# Mutations in a nanobody against bacterial ribosomal protein L30

Target, bacterial 50S ribosomal protein L30: MKEGLKVKVRQIRSAAGRMKQVGATLSALGLGRIGREREHVINAPIWGMLRRVRHLIRVTESQSAAEN

Starting nanobody (VHH): DVQLVESGGGLVQPGGSLRLSCAASGFTFSSYAMGWFRQAPGKEREFIGAIEADDGLTYYADSEQGRFTISRDNSKNTLYLQMNSLRPEDTAVYYCAKGSGGNFRIFNKGDYDYWGQGTLVTVSS

Backbone model:
């Protein structure tokens, strides 16, 4: 597990017309509307959720965890 | 004998678009993460973004501000970088890189074991 890696996750597409599980995954990530953005520390559960909704989001590098 | 060959570079005006391609051979392309880096004159090689193995997650450096899109076509063993709204500061040699390990390890140049020769992108009026 790659601890300390922080990413910004922004929703870029609607979940409309998708399975309810997709909407639930977006909600669990703190999203649910286009333009919403949240930071997450990557671990196996977070990574799996990001993969599930990968076509609806954009993931960018956040802050390095090196100093903390 | 892994080979990565970038193409599609050239001269483009500010505000323009380019699509770079990276033809891969010598390995099972779909099984590895792939990344794009660039190096401007006098600067260190900079991470642009990456795509996980198979049809996995894409990830981008914050510096490009949503202007770039990475994709892959595993049936053609080809990685792509779509660049929009180009600026003079995007002028650089762009490199394709093959990941060496797990999907979470896609953010640093040390996570890549093979590199292409690069393709030059010049953004100037």
């Amino acid at each position: 597990m790659k601890e300390g890696l922080k990413v910004k996750v922004r929703q870029i597409r609607s979940a409309a017309g998708r399975m309810k599980q997709v909407g639930a995954t977006l909600s669990a990530l703190g999203l649910g509307r286009i333009g919403r953005e949240r930071e997450h520390v990557i671990n196996a559960p977070i990574w799996g959720m990001l993969r599930r909704v990968r076509h609806l989001i954009r993931v960018t590098e956040s802050q390095s965890a090196a100093e903390n | 004998d892994v080979q990565l060959v970038e193409s599609g570079g050239g001269l483009v005006q500010p505000g323009g678009s380019l699509r770079l391609s990276c033809a891969a051979s010598g390995f099972t392309f779909s099984s590895y993460a792939m990344g794009w880096f660039r190096q401007a004159p006098g600067k260190e090689r900079e991470f642009i973004g990456a795509i996980e193995a198979d049809d996995g997650l894409t990830y981008y450096a914050d510096s490009e501000q949503g202007r770039f899109t990475i994709s892959r076509d595993n049936s053609k063993n080809t990685l792509y970088l779509q660049m929009n709204s180009l600026r003079p500061e995007d002028t650089a040699v762009y490199y394709c890189a093959k990941g060496s390990g797990g999907n979470f390890r896609i953010f640093n140049k040390g996570d890549y074991d093979y590199w292409g020769q690069g393709t030059l992108v010049t953004v100037s009026s």

All structures and outcomes here were model predictions, and experiments might show something different. Residues are numbered sequentially along each chain, without an antibody numbering scheme.

The site spanned a target helix, bearing Trp47, Leu50, Arg51 and Arg54, and strands bearing Leu5, Val7, Lys8 and Arg58 through Glu61. In the starting binder's CDR2 loop, Glu52, Asp55 and Leu57 met the helix, while Tyr59 lay against the strands. Framework residues Tyr60, Asp62, Glu64 and Phe68 added polar contacts with those strands. From CDR3, Phe104 rested on target Trp47 and Phe107 on target Leu5.

## p.Phe104Tyr

The predicted outcome of p.Phe104Tyr was no real change in binding. Tyrosine, which adds a hydroxyl to the ring, kept the contact with target Trp47 and also reached target Ile42 and Asn43, while binder Ile106 settled against the same tryptophan. The broader contact brought no clear benefit, so the starting sequence remained the working design.

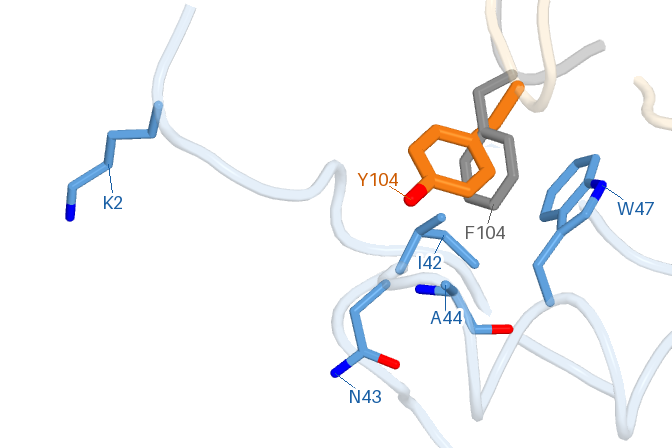
The p.Phe104Tyr site, with the old side chain gray, the new one orange, and target residues including Ile42, Asn43 and Trp47 blue. The close-ups each come from a single predicted structure, whose polar contacts are dashed; the text goes by what most predictions agree on, which may be fewer bonds.

## p.Tyr59Phe

Under p.Tyr59Phe, the modelled affinity hardly moved. Tyrosine had lain against target Val7, Val59, Thr60 and Glu61, whereas phenylalanine retained only Val59. The hydroxyl and the wider contacts apparently contributed little, and Tyr59 stayed.

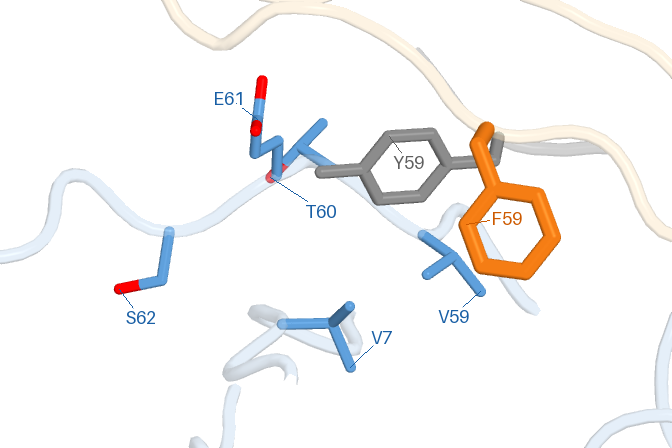
The p.Tyr59Phe site beside target Val7, Val59, Thr60 and Glu61.

## p.Thr58Glu

With p.Thr58Glu, the mutant was predicted to rank above the working design as a binder. Both the small threonine and the longer, negatively charged glutamate only grazed target Val59 from CDR2, and binder Tyr59 lost contact with target Thr60 and Glu61. These contacts did not explain the gain. Glu58 was carried forward.

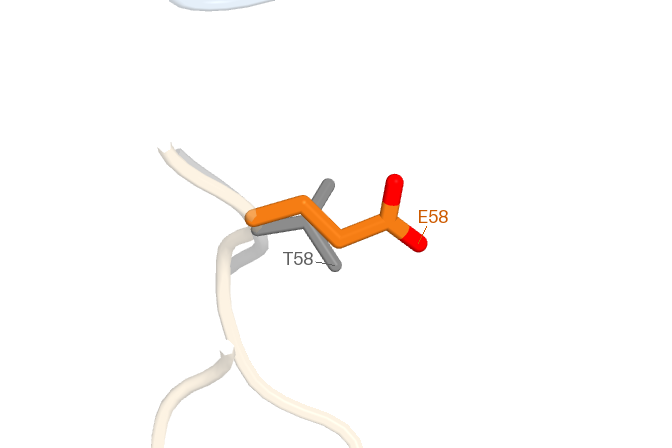
The p.Thr58Glu site, with no target residue near enough to be drawn.

## p.Asn108Gln

The computed outcome of p.Asn108Gln was essentially unchanged binding. This CDR3 asparagine had no steady partner on the target. Glutamine, one methylene longer, reached target Lys2, and binder Tyr59 regained target Thr60 and Glu61. The additions seemed to count for little, and the mutation was not kept.

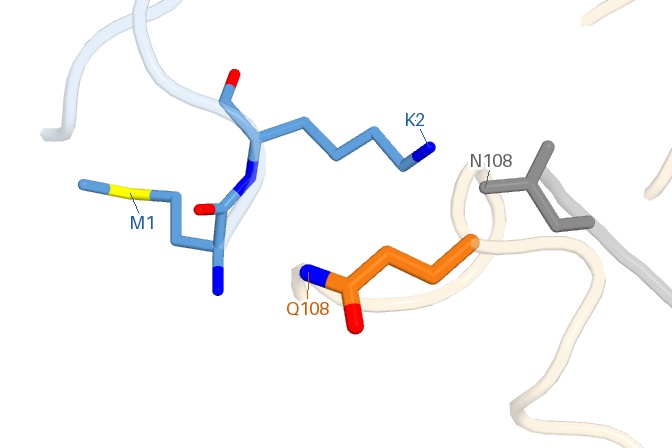
The p.Asn108Gln site near target Met1 and Lys2, with the old binder laid onto the new pose.

## p.Phe104Tyr with Glu58 present

Under p.Phe104Tyr, now alongside Glu58, the predicted affinity moved downward. Phenylalanine here touched target Ile42 and Trp47, and tyrosine kept both while adding target Met1, so the contacts offered no clear cause. A mutation that had been neutral in one background fared differently in another, and Phe104 stayed.

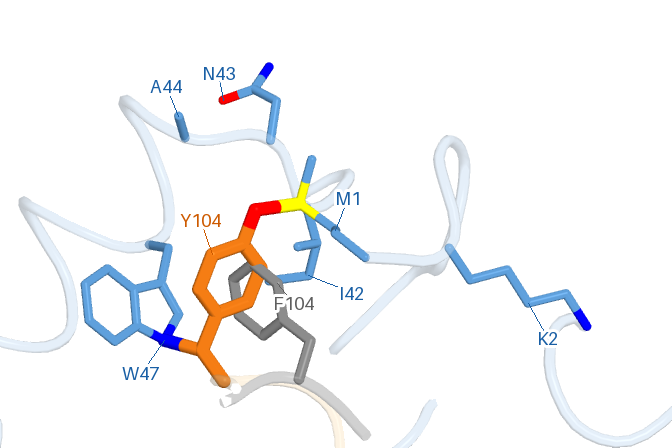
The p.Phe104Tyr site with target Met1, Ile42 and Trp47.

## p.Phe104Val

With p.Phe104Val, the mutant ranked alongside the working design in predicted binding. The small, branched valine gave up target Ile42 and Trp47 and only brushed target Met1. This suggested that an aromatic ring was dispensable here, although the working design kept it.

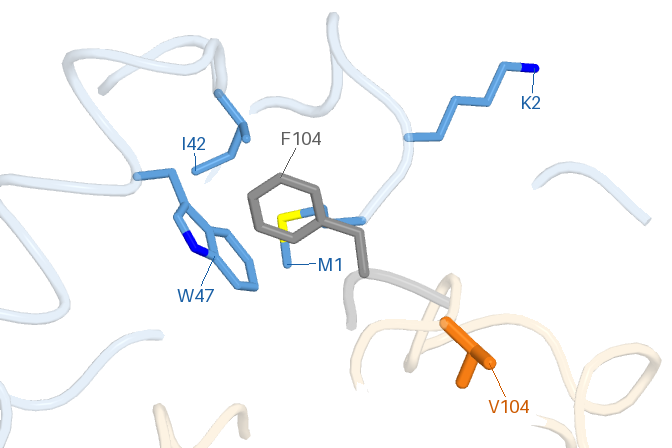
The p.Phe104Val site with target Met1, Lys2, Ile42 and Trp47.

## p.Glu52Leu

The outcome of p.Glu52Leu was a large predicted loss of binding. Glutamate had formed a hydrogen bond with target Trp47, leaned on that ring, and made a salt bridge with target Arg51. The mutant could not be placed reliably on the target and was dropped. Leucine can make neither polar interaction, which probably accounted for the loss.

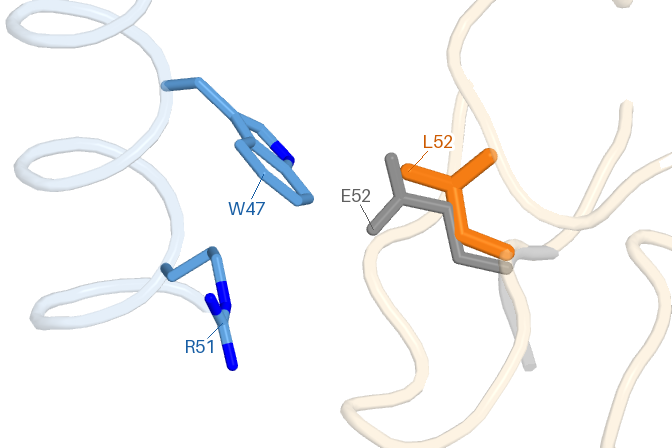
The p.Glu52Leu site beside target Trp47 and Arg51.

## p.Ile106Pro

Under p.Ile106Pro, the computed affinity moved upward. Isoleucine had made no lasting target contact, whereas proline sat against target Leu5. Binder Phe107 also gained target Val7 and Thr60, although binder Phe104 left target Trp47. Proline restricts the backbone and may have shaped CDR3 to fit the hydrophobic face of the strands. Pro106 joined the working design.

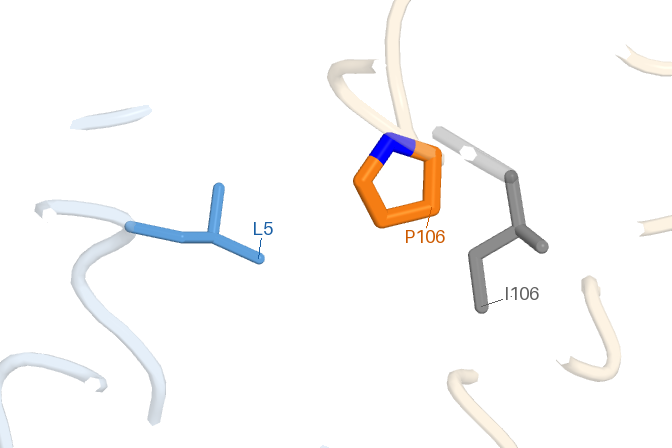
The p.Ile106Pro site beside target Leu5.

## p.Asp111Ser

With p.Asp111Ser, the mutant was expected to bind better than the working design. Neither residue held a steady target contact, but elsewhere in CDR3, Arg105 gained a hydrogen bond to the backbone of target Glu67, and Phe107 reached target Asn68. Removing the negative charge may have acted indirectly, by letting the loop settle differently. Ser111 was retained.

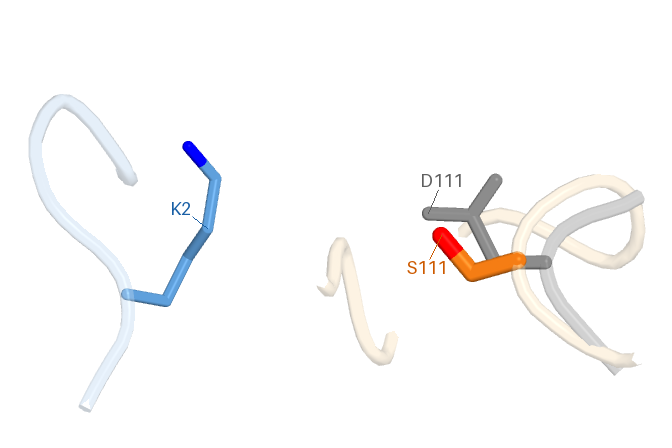
The p.Asp111Ser site with target Lys2.

## p.Asn103Trp

The modelled outcome of p.Asn103Trp was a loss of binding. This CDR3 asparagine had nestled against target Lys2 and hydrogen-bonded to it, while bulky tryptophan merely skimmed target Met1, Lys2 and Glu3. Binder Leu57 also lost target Trp47 and Arg51, and binder Tyr59 lost target Leu5. A salt bridge gained between binder Glu64 and target Arg58 apparently could not compensate, and Asn103 stayed.

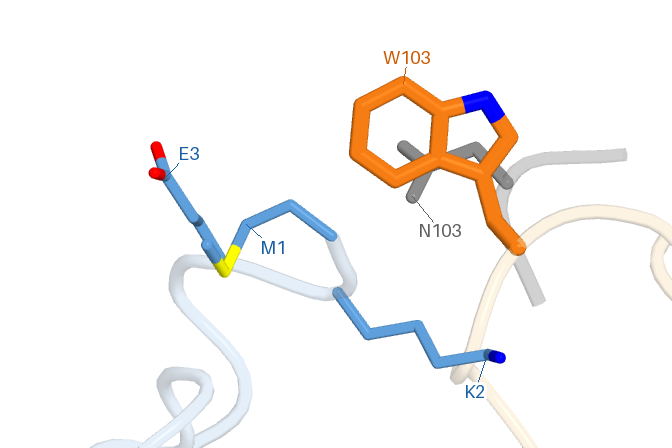
The p.Asn103Trp site near target Met1, Lys2 and Glu3.

## p.Phe107Arg

Under p.Phe107Arg, the predicted affinity fell sharply. The phenyl ring had contacted target Leu5, Val7, Thr60, Glu61 and Asn68. Arginine kept only Glu61, adding a backbone hydrogen bond to it. Binder Leu57 lost target Trp47, and the hydrogen bonds from binder Asp62 and Arg105 to target Gln63 and Glu67, respectively, disappeared. New contacts formed nearby, but a charged group probably suited the hydrophobic patch poorly. The mutant was set aside.

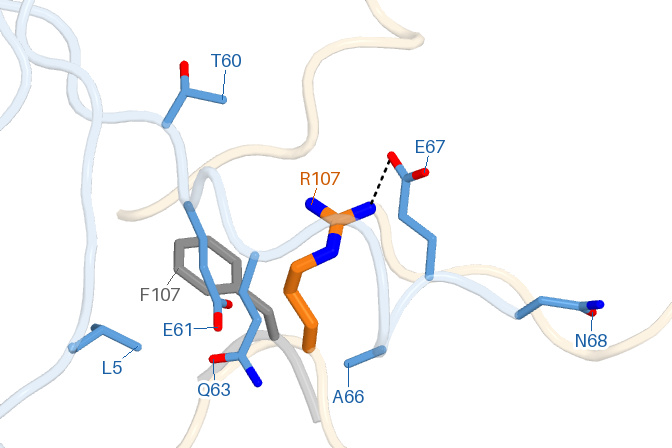
The p.Phe107Arg site with target Leu5, Thr60, Glu61 and Asn68.

## p.Asn108Pro

With p.Asn108Pro, the mutant ranked far below the working design in computed binding. Asparagine had only brushed target Asn68. Proline reached target Leu5, but the binder shifted: its Tyr59 gained target Glu61, while its Phe107 lost target Val7 and Thr60 and its Arg105 lost the bond to target Glu67. Constraining the backbone here probably displaced the neighbouring ring, and Asn108 was kept.

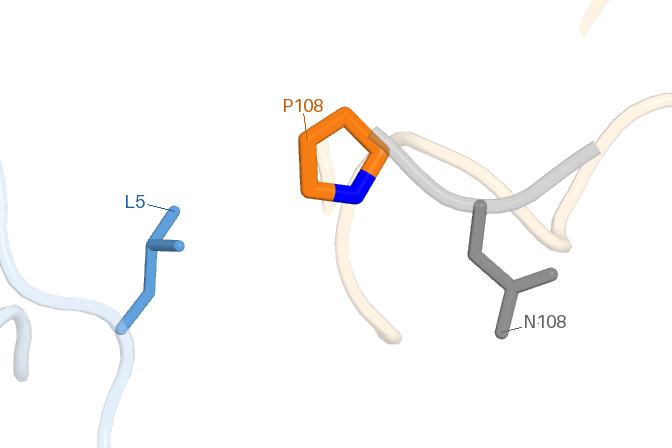
The p.Asn108Pro site near target Leu5, with the old binder laid onto the new pose.

## p.Phe107His

The predicted outcome of p.Phe107His was a large loss of binding. Histidine hydrogen-bonded to target Glu61 and touched target Gln63, but left target Leu5, Val7, Thr60 and Asn68. Binder Leu57, Asp62 and Arg105 lost the same contacts as in the arginine mutant. A smaller, polar ring seemed a poor substitute for a hydrophobic one, so Phe107 remained.

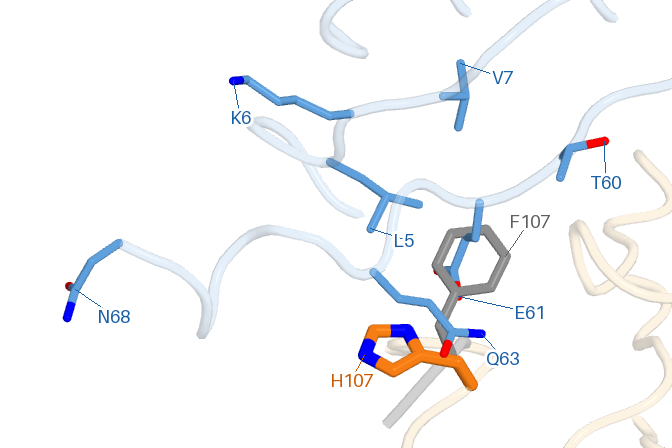
The p.Phe107His site with target Leu5, Val7, Glu61 and Gln63.

## p.Phe107Glu

Under p.Phe107Glu, the modelled affinity dropped steeply. No dependable bound arrangement emerged, so the new contacts were unknown. As with arginine and histidine, losing hydrophobic cover over target Leu5 and Val7 was a plausible cause, perhaps compounded by repulsion from target Glu61. The mutation was discarded.

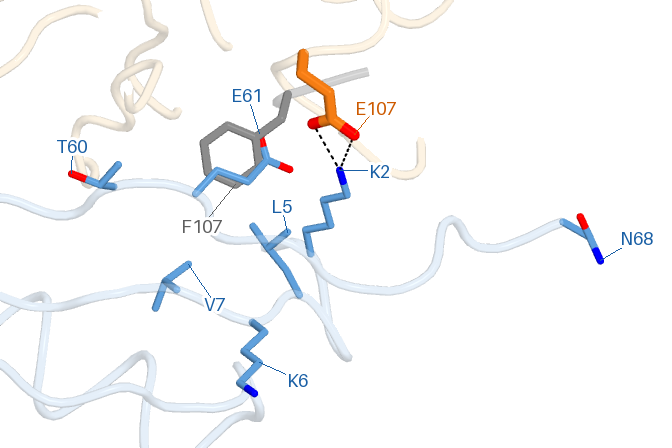
The p.Phe107Glu site with target Leu5, Val7, Thr60 and Glu61.

## p.Leu57Tyr

With p.Leu57Tyr, the mutant was predicted to bind far more weakly than the working design. Leucine had fitted against Trp47, Leu50 and Arg51 on the target helix, whereas the mutant's placement was uncertain. The longer, rigid tyrosine may have been too large for that space. Leu57 stayed.

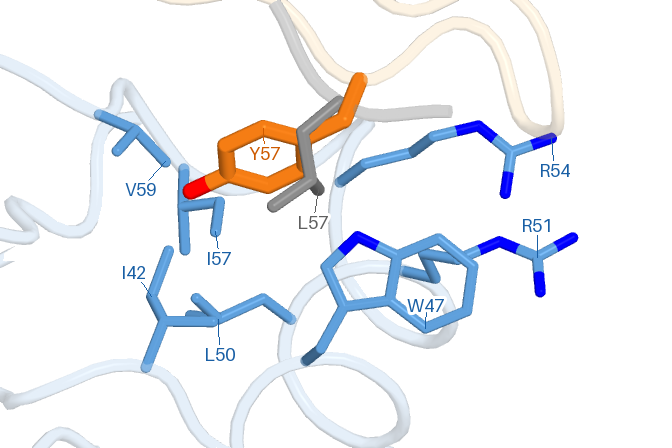
The p.Leu57Tyr mutant laid onto the earlier design's pose, near target Trp47, Leu50, Arg51 and Arg54.

## p.Asp55Glu

The expected outcome of p.Asp55Glu was no real change in binding. Aspartate had made a backbone hydrogen bond with target Arg51 and a salt bridge with target Arg54. The longer glutamate kept the charge but scarcely met that second arginine, and binder Leu57 lost target Trp47. Precise pairing here seemed unimportant, and Asp55 was left in place.

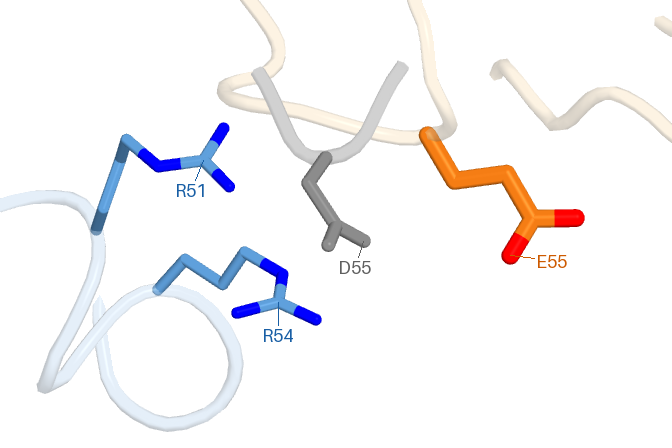
The p.Asp55Glu site beside target Arg51 and Arg54.

## The resulting design

The best design overall carried p.Thr58Glu, p.Ile106Pro and p.Asp111Ser. Its predicted binding was far better than that of the starting nanobody, and its interface was modelled with moderate confidence.

Final sequence: DVQLVESGGGLVQPGGSLRLSCAASGFTFSSYAMGWFRQAPGKEREFIGAIEADDGLEYYADSEQGRFTISRDNSKNTLYLQMNSLRPEDTAVYYCAKGSGGNFRPFNKGSYDYWGQGTLVTVSS

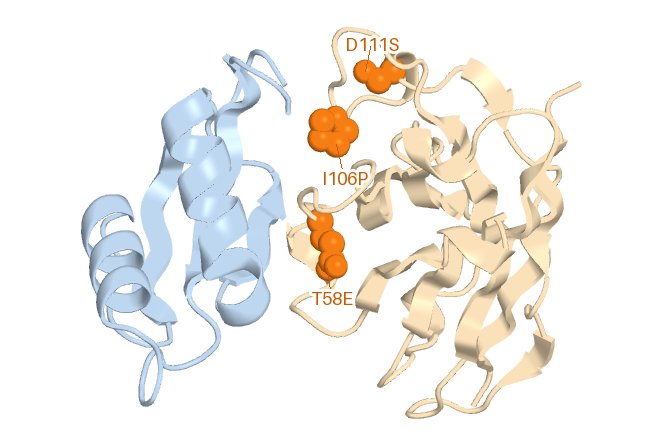
The whole final complex, with the target pale blue, the binder pale orange, and the side chains that differ from the start as orange spheres.

## What this target wants from a binder

At the target helix, the predictions favored an acidic binder Glu52, able to hydrogen-bond to target Trp47, and a compact, hydrophobic binder Leu57. Over target Leu5 and Val7, they favored the nonpolar ring of binder Phe107, with Pro106 beside it. The small amide of binder Asn103 suited target Lys2. Binder Glu58 and Ser111 were preferred despite having little or no direct contact.

The predictions argued against polar or charged residues at binder position 107, leucine at 52, bulky aromatics at 57 or 103, and proline at 108. They tolerated conservative changes at 55, 59 and 108, as well as valine at 104, although tyrosine at 104 was unfavorable once Glu58 was present.